Biochemist: A tryptophan sits amid the loops and strands of this site on a HutD-family protein from Bdellovibrio, facing a 65-residue minibinder.

The target is: MKKKDEVMKMLRKADYEIMPWKNGIGVTSQIDIYPDSAQFPDGDFLWRLSSATVSASAPFSKFDNCDRLLAVWKGKGMKLNDHDLPPLTPYKFSGDSAMEGVLKDGEVMDLGIIYRRGKVSVDMTSEEFTKEVVAMTLAPGFHYFFCVSGSMAVGQNLLEEGDTVRVDGAQAVKLSGKLGTKYFHIAAMPR

The starting binder is: MTEEEKERVRERLYQNLKRNLKLAGARPPKSQEEALKFAKKYILGGYKPDRGGNEIPPDVLAVLQ

Predicted complex (target, then binder):
Amino acid sequence: MKKKDEVMKMLRKADYEIMPWKNGIGVTSQIDIYPDSAQFPDGDFLWRLSSATVSASAPFSKFDNCDRLLAVWKGKGMKLNDHDLPPLTPYKFSGDSAMEGVLKDGEVMDLGIIYRRGKVSVDMTSEEFTKEVVAMTLAPGFHYFFCVSGSMAVGQNLLEEGDTVRVDGAQAVKLSGKLGTKYFHIAAMPR
Amino acid sequence: MTEEEKERVRERLYQNLKRNLKLAGARPPKSQEEALKFAKKYILGGYKPDRGGNEIPPDVLAVLQ
């Protein structure tokens, strides 16, 4: 019988692998890659979750046959080509497209997932505690909860700002946090 | 590139990494030498982060080789 903690994978900010961009301007923190032993970008990955620290306007790298979902979680937002991207607003775009990220005012940090088009279904929502305890039943697939500010708990796992937990569905889970605490929920389902 | 131009690029890389690693919650490099070693490992190592384009700029390449 599988233990509860085998369905939750803590992905603490202190343990992210941080990588500089080729242009030397910013860094990307890799949070998770699925399957666990997959190689990115050349190989058998299905998705890669990451947070970028963006201190200047820069182009996005291209990833053939992938889609991307992206949201700003710290800072004042950016413009993606002609699209205005305010904070906490998930936006989907093609990894095949030429995309320029232009900062509105000062540094941003974002959360993004790159996934194989047609092989994975991904949804990303920006959430906020309107009650201190939220019970939910997770659909099949893999569920990431990323803490935007302050702290929150997913089951017994405490998350501070920038921490992530992956919960493998389907199952019931309780979230807790102070009113107004914000987080992202990302659901990824292999097809 | 002159040595003066190369030194400006090295210092830019160091200051960028120091700032961005600190913002990302990691220990910043303690020296330009440490920063360049870190940059060389990833930028020349074939890993492709989500940003910064697909090509290494010539000035960055020149100081990492």

Structural biologist: The structures, and whether a change strengthens, weakens or preserves binding, are computed rather than measured. Each round makes one change to the reference, meaning the best design so far.

Biochemist: What does D50L, in the binder's loop, do to binding?

Structural biologist: It impairs predicted binding. Aspartate hydrogen-bonds to target T28 and forms a salt bridge with R68. Leucine trades these for nonpolar contacts with target F40, F63 and I114, apparently a poor exchange beside a charged arginine.

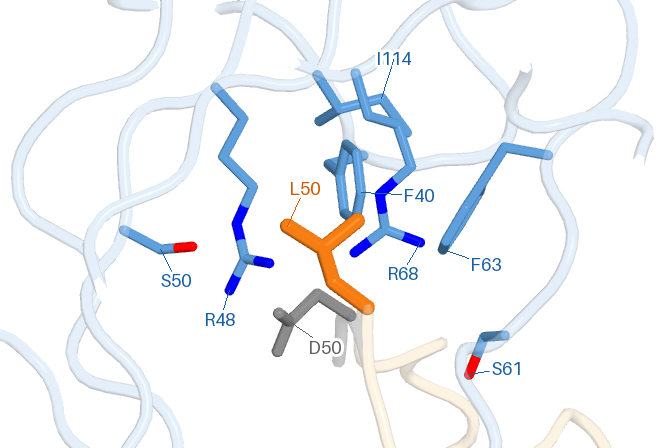
D50L, with the old side chain gray, the new one orange, and target residues including F40, F63 and R68 blue. Each close-up shows one of several predicted models, with close polar atoms joined by dashes; only those that persist from model to model count as bonds in the text.

Biochemist: Is P57T, farther along the loop, a downgrade?

Structural biologist: Yes, a predicted downgrade. Both residues touch target N23, and threonine adds a backbone hydrogen bond with K22, while binder L23 loses target E107. The local contacts don't explain the decline.

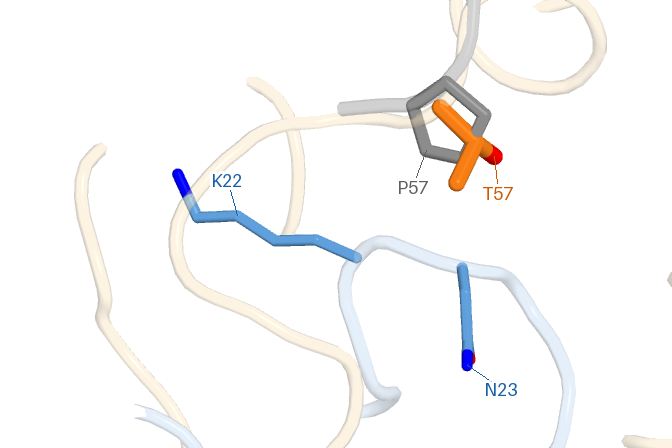
P57T beside target K22 and N23.

Biochemist: Does N20D, in the first helix, make the binder less effective?

Structural biologist: No, more effective in the model, so it joins the reference. Aspartate keeps target V27 and S55, leaves T53, and shifts its hydrogen bond from the backbone of I25 to that of G26. A carboxylate may suit that backbone amide.

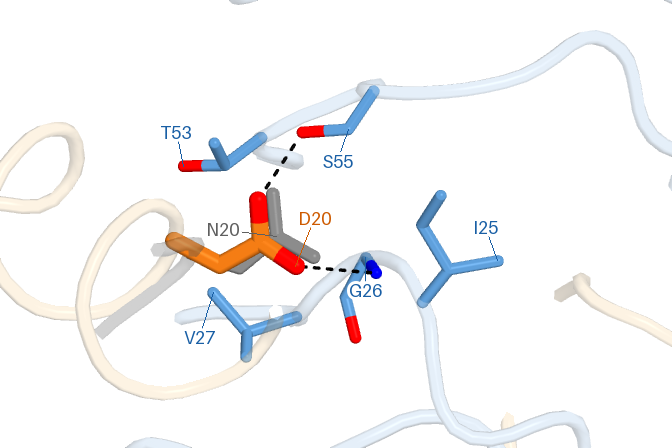
N20D with target I25, G26, V27, T53 and S55.

Biochemist: Sort the loop change G53Y: stronger, weaker or unchanged?

Structural biologist: Weaker, by prediction. Glycine only grazes target K22 and P59, whereas tyrosine rests against P59. The added contact may not repay the loss of glycine's backbone freedom.

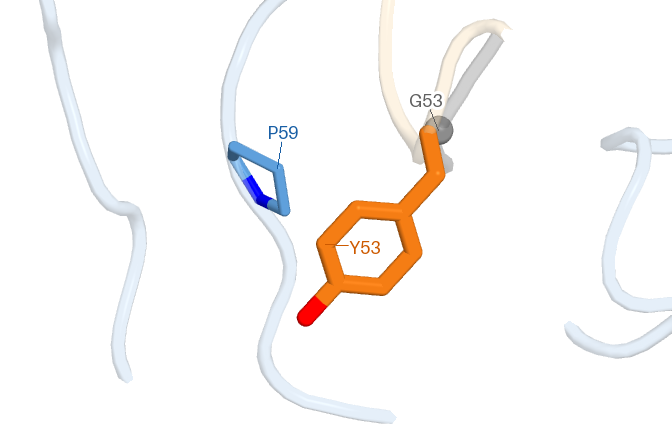
G53Y beside target P59.

Biochemist: Explain what R51K does in the loop.

Structural biologist: It enhances predicted binding and is carried forward. Lysine retains arginine's contacts with target W21 and F60 and its salt bridge to D110, and also reaches A52 and V54. The slimmer side chain may fit this largely nonpolar pocket better.

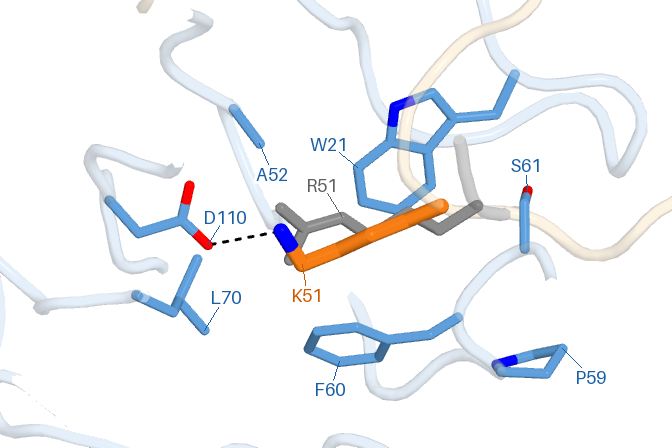
R51K among target W21, A52, F60 and D110.

Biochemist: Should Y42F, in the second helix, count as a downgrade?

Structural biologist: Yes, a computed downgrade. The ring still lies against target E17, M19 and P20, but without the hydroxyl it cannot hydrogen-bond to E17. That bond probably matters, though some loop backbone bonds also disappear.

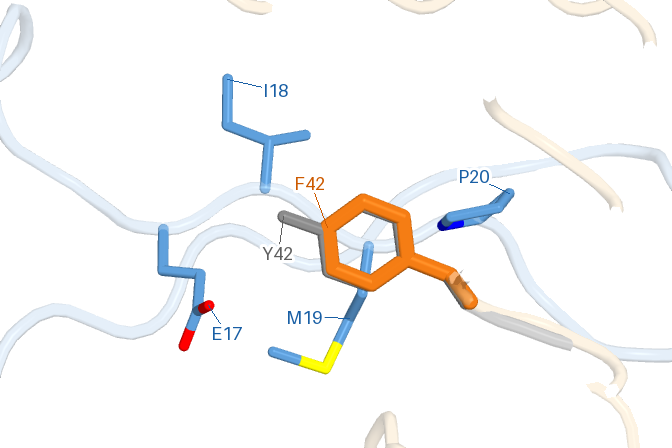
Y42F against target E17, M19 and P20.

Biochemist: Does K51Q render the binder less effective?

Structural biologist: Yes, less effective as modelled. Glutamine stays against target W21 and F60 and bonds to the backbone of A58, but gives up A52, V54, the S61 hydrogen bond and the D110 salt bridge. Any of these losses could contribute.

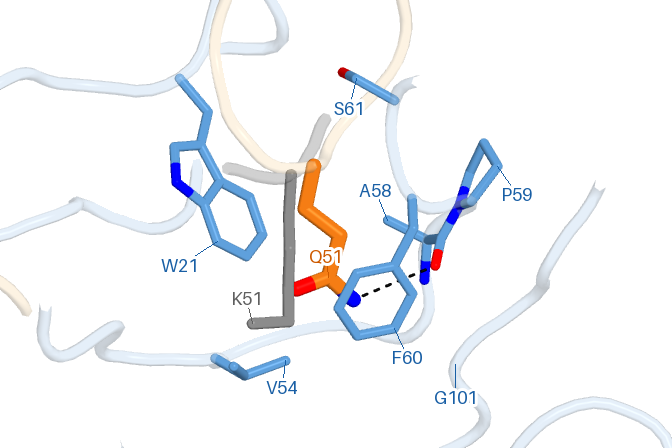
K51Q with target W21, V54, A58, F60 and S61.

Biochemist: Is the loop change I56H stronger, weaker or no different?

Structural biologist: Far weaker in the prediction. Both side chains contact target K22, so the contacts hardly explain so large a drop. Isoleucine may suit the lysine's hydrocarbon stem better than a polar ring does.

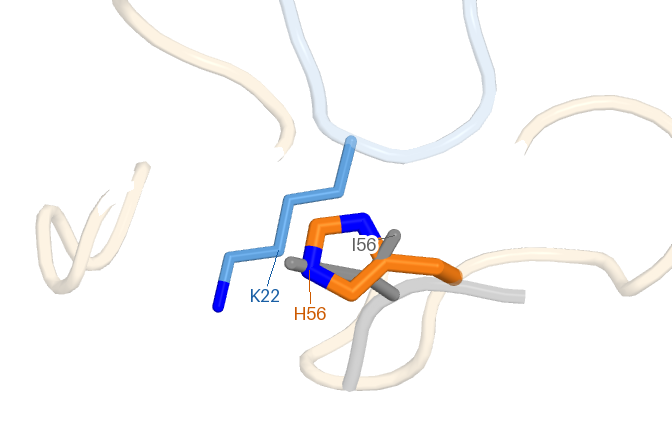
I56H beside target K22.

Biochemist: How does K48Y, also in the loop, affect binding?

Structural biologist: It enhances computed binding and enters the reference alongside D20 and K51. Tyrosine keeps the contacts with target F40 and P41 while removing a positive charge near target K22. Relief of that repulsion is a plausible reason, and a ring suits those nonpolar neighbours.

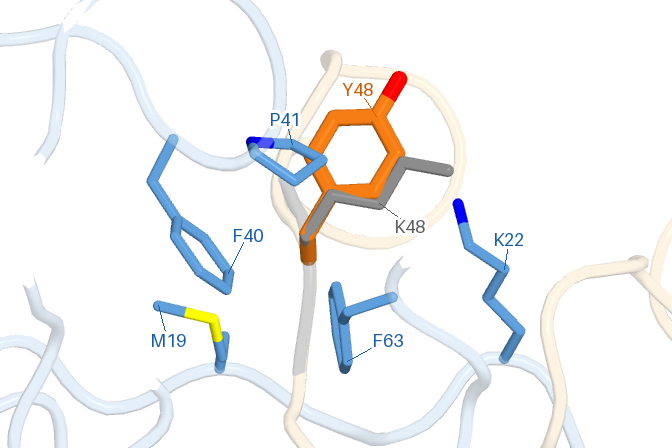
K48Y with target K22, F40 and P41.

Biochemist: Is the loop change G52Q a step down from the reference?

Structural biologist: Yes, a large predicted step down. Glycine's backbone bond with target P59 gives way to one with S61, and binder Y48 loses target F40 and R48. A side chain here seems to disturb how the loop sits.

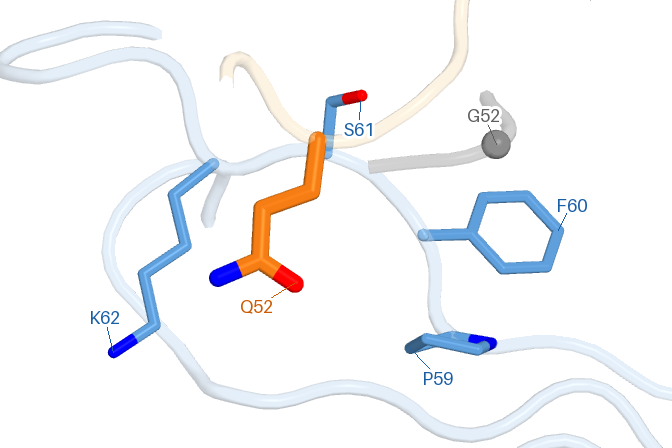
G52Q near target P59 and S61, with the old binder laid onto the new pose.

Biochemist: Does K51H make binding less effective?

Structural biologist: No, about equally effective in the model, so lysine stays. Histidine keeps target W21, A52 and F60, loses V54, and meets D110 through a hydrogen bond. The salt bridge at this position appears replaceable.

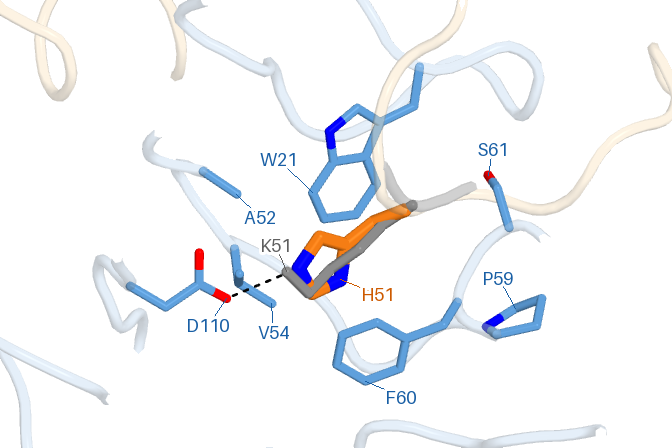
K51H among target W21, A52, F60 and D110.

Biochemist: Where does the reversal D20N fall: stronger, weaker or unchanged?

Structural biologist: Essentially unchanged by prediction, and the reference keeps aspartate. Asparagine returns to the target's I25 backbone and T53 while holding S55. Aspartate's earlier advantage seems to depend on the rest of the binder, which now carries K51 and Y48.

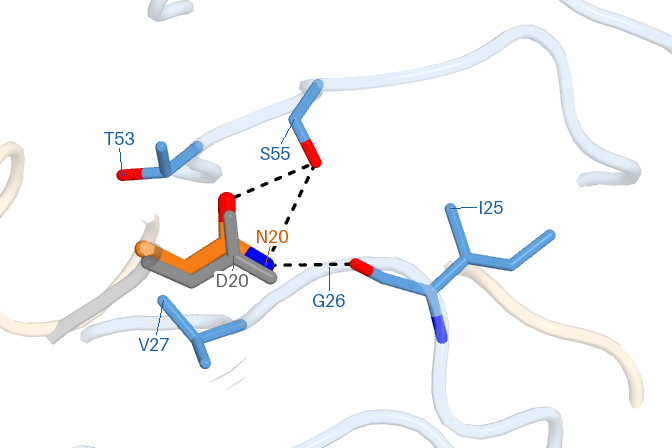
D20N with target I25, G26, T53 and S55.

Biochemist: What does G52L do to binding?

Structural biologist: It greatly impairs predicted binding. Leucine loses the backbone bond with target P59 and merely brushes S61. Even binder N16 and Y42, in the helices, lose contacts, suggesting that bulk here shifts the whole binder.

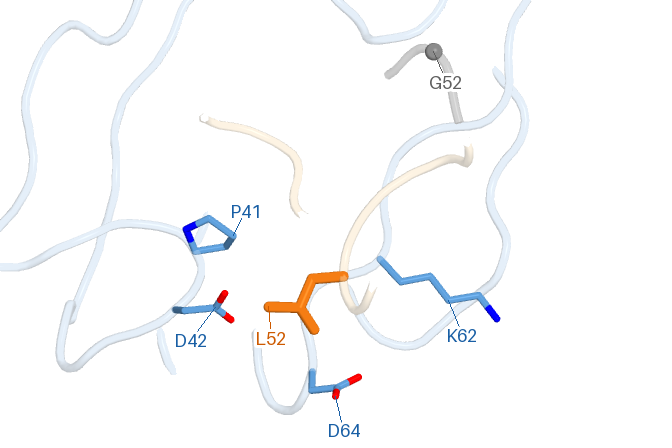
G52L near target P41, D42, K62 and D64, with the old binder laid onto the new pose.

Biochemist: Would G53L be a downgrade?

Structural biologist: Yes, a modelled downgrade. Leucine touches target N23 and P59 but loses the backbone bond to S61, and neighbouring binder N54 lets go of target S61 and K62. As with tyrosine, a larger residue may distort the turn.

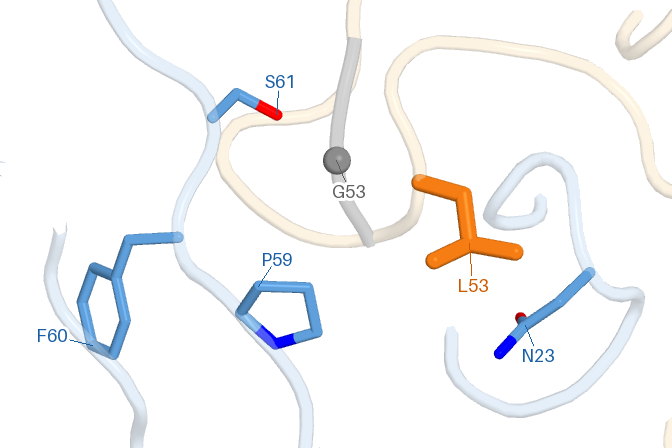
G53L with target N23, P59 and S61.

Biochemist: Is the binder less effective with E55G in its loop?

Structural biologist: No, it is expected to bind about as well, and glutamate stays. Either residue only skims target K22, so this side chain probably contributes little.

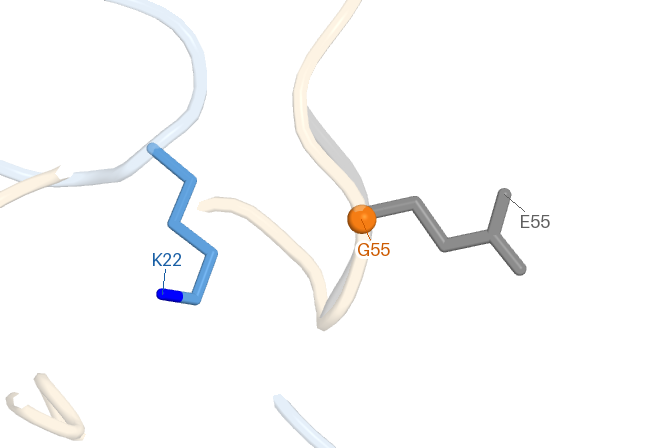
E55G beside target K22.

Biochemist: Sort P57Y: stronger, weaker or unchanged?

Structural biologist: About unchanged, as computed, so proline remains. Tyrosine keeps target N23 and adds a backbone bond with K22. Threonine makes the same contacts yet fares worse against an earlier reference, so that bond doesn't decide the outcome.

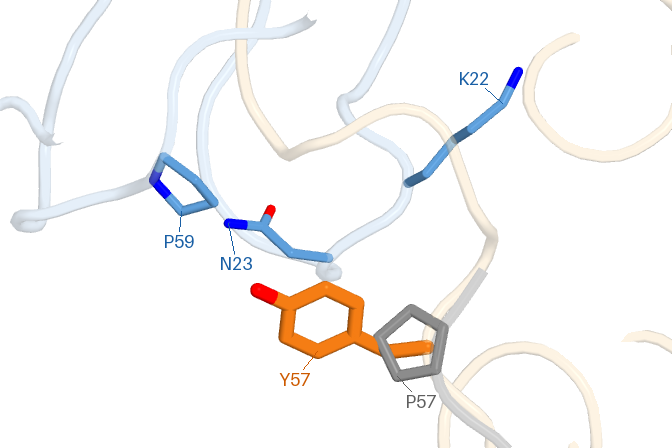
P57Y with target K22, N23 and P59.

Biochemist: What does K51Q do now that the reference carries Y48?

Structural biologist: It leaves predicted binding about the same, and lysine is retained. Glutamine again loses target A52, V54 and D110 while keeping W21 and F60, but now its backbone bond to S61 survives. That may explain the different outcome, and it argues against a strict need for positive charge.

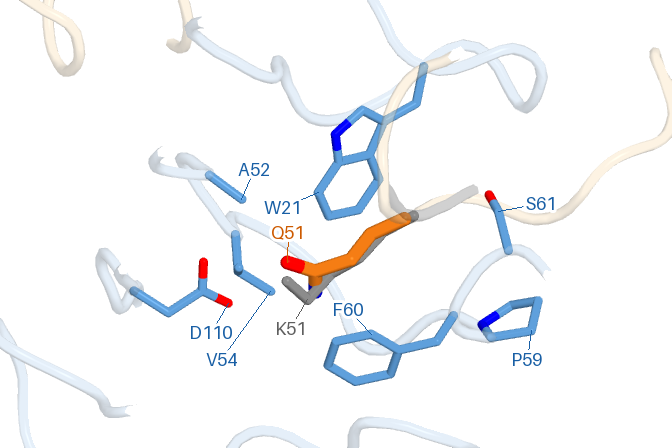
K51Q among target W21, F60, S61 and D110.

Biochemist: Should G52N be considered a downgrade?

Structural biologist: Yes, a large one in the prediction. Asparagine keeps the backbone bond with target P59 and adds a hydrogen bond to N23, but binder Y48 and P49 lose their backbone bonds to target R48 and S61. Losing P59 therefore cannot explain every result here; more likely, the loop needs glycine's small size or flexibility.

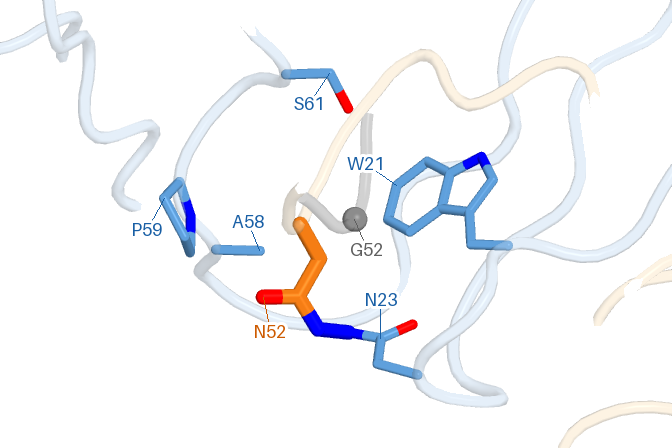
G52N with target N23, P59 and S61.

Biochemist: Which design comes out best overall?

Structural biologist: The one carrying N20D, R51K and K48Y. It is predicted to bind far better than the start, with a confidently modelled interface.

Its sequence is: MTEEEKERVRERLYQNLKRDLKLAGARPPKSQEEALKFAKKYILGGYYPDKGGNEIPPDVLAVLQ

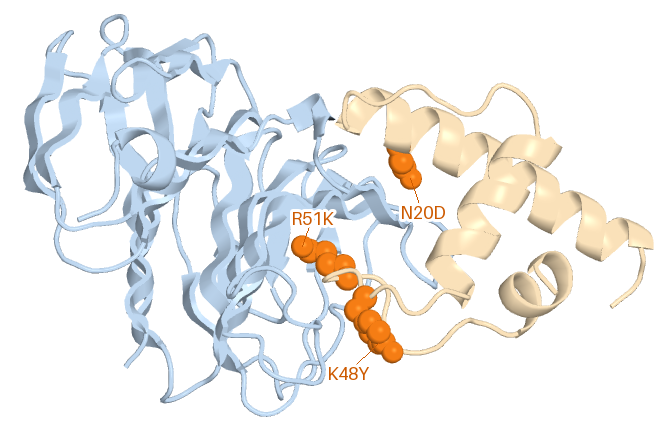
The final complex, target pale blue and binder pale orange, with the side chains from N20D, K48Y and R51K as orange spheres.

Biochemist: What does this target want from a binder?

Structural biologist: The predictions favor a loop lying against target W21 and hydrogen-bonding through its backbone to P59 and S61. Within that loop, they prefer tyrosine to lysine at 48, beside target F40 and P41, and aspartate at 50, facing target T28 and R68. Position 51 should lie against target W21 and F60: lysine outdoes arginine, while histidine and glutamine roughly match lysine once binder Y48 is present.

Around that core, they favor tyrosine at 42 for its bond to target E17, isoleucine at 56 against target K22, and aspartate at 20 near target G26 and S55, though asparagine serves as well in the final design. Binder position 55 tolerates glycine, and 57 tolerates tyrosine.

The predictions count against leucine at 50, phenylalanine at 42, threonine at 57 and bulk at 53. Above all, they argue against putting histidine at 56 or replacing the glycine at 52.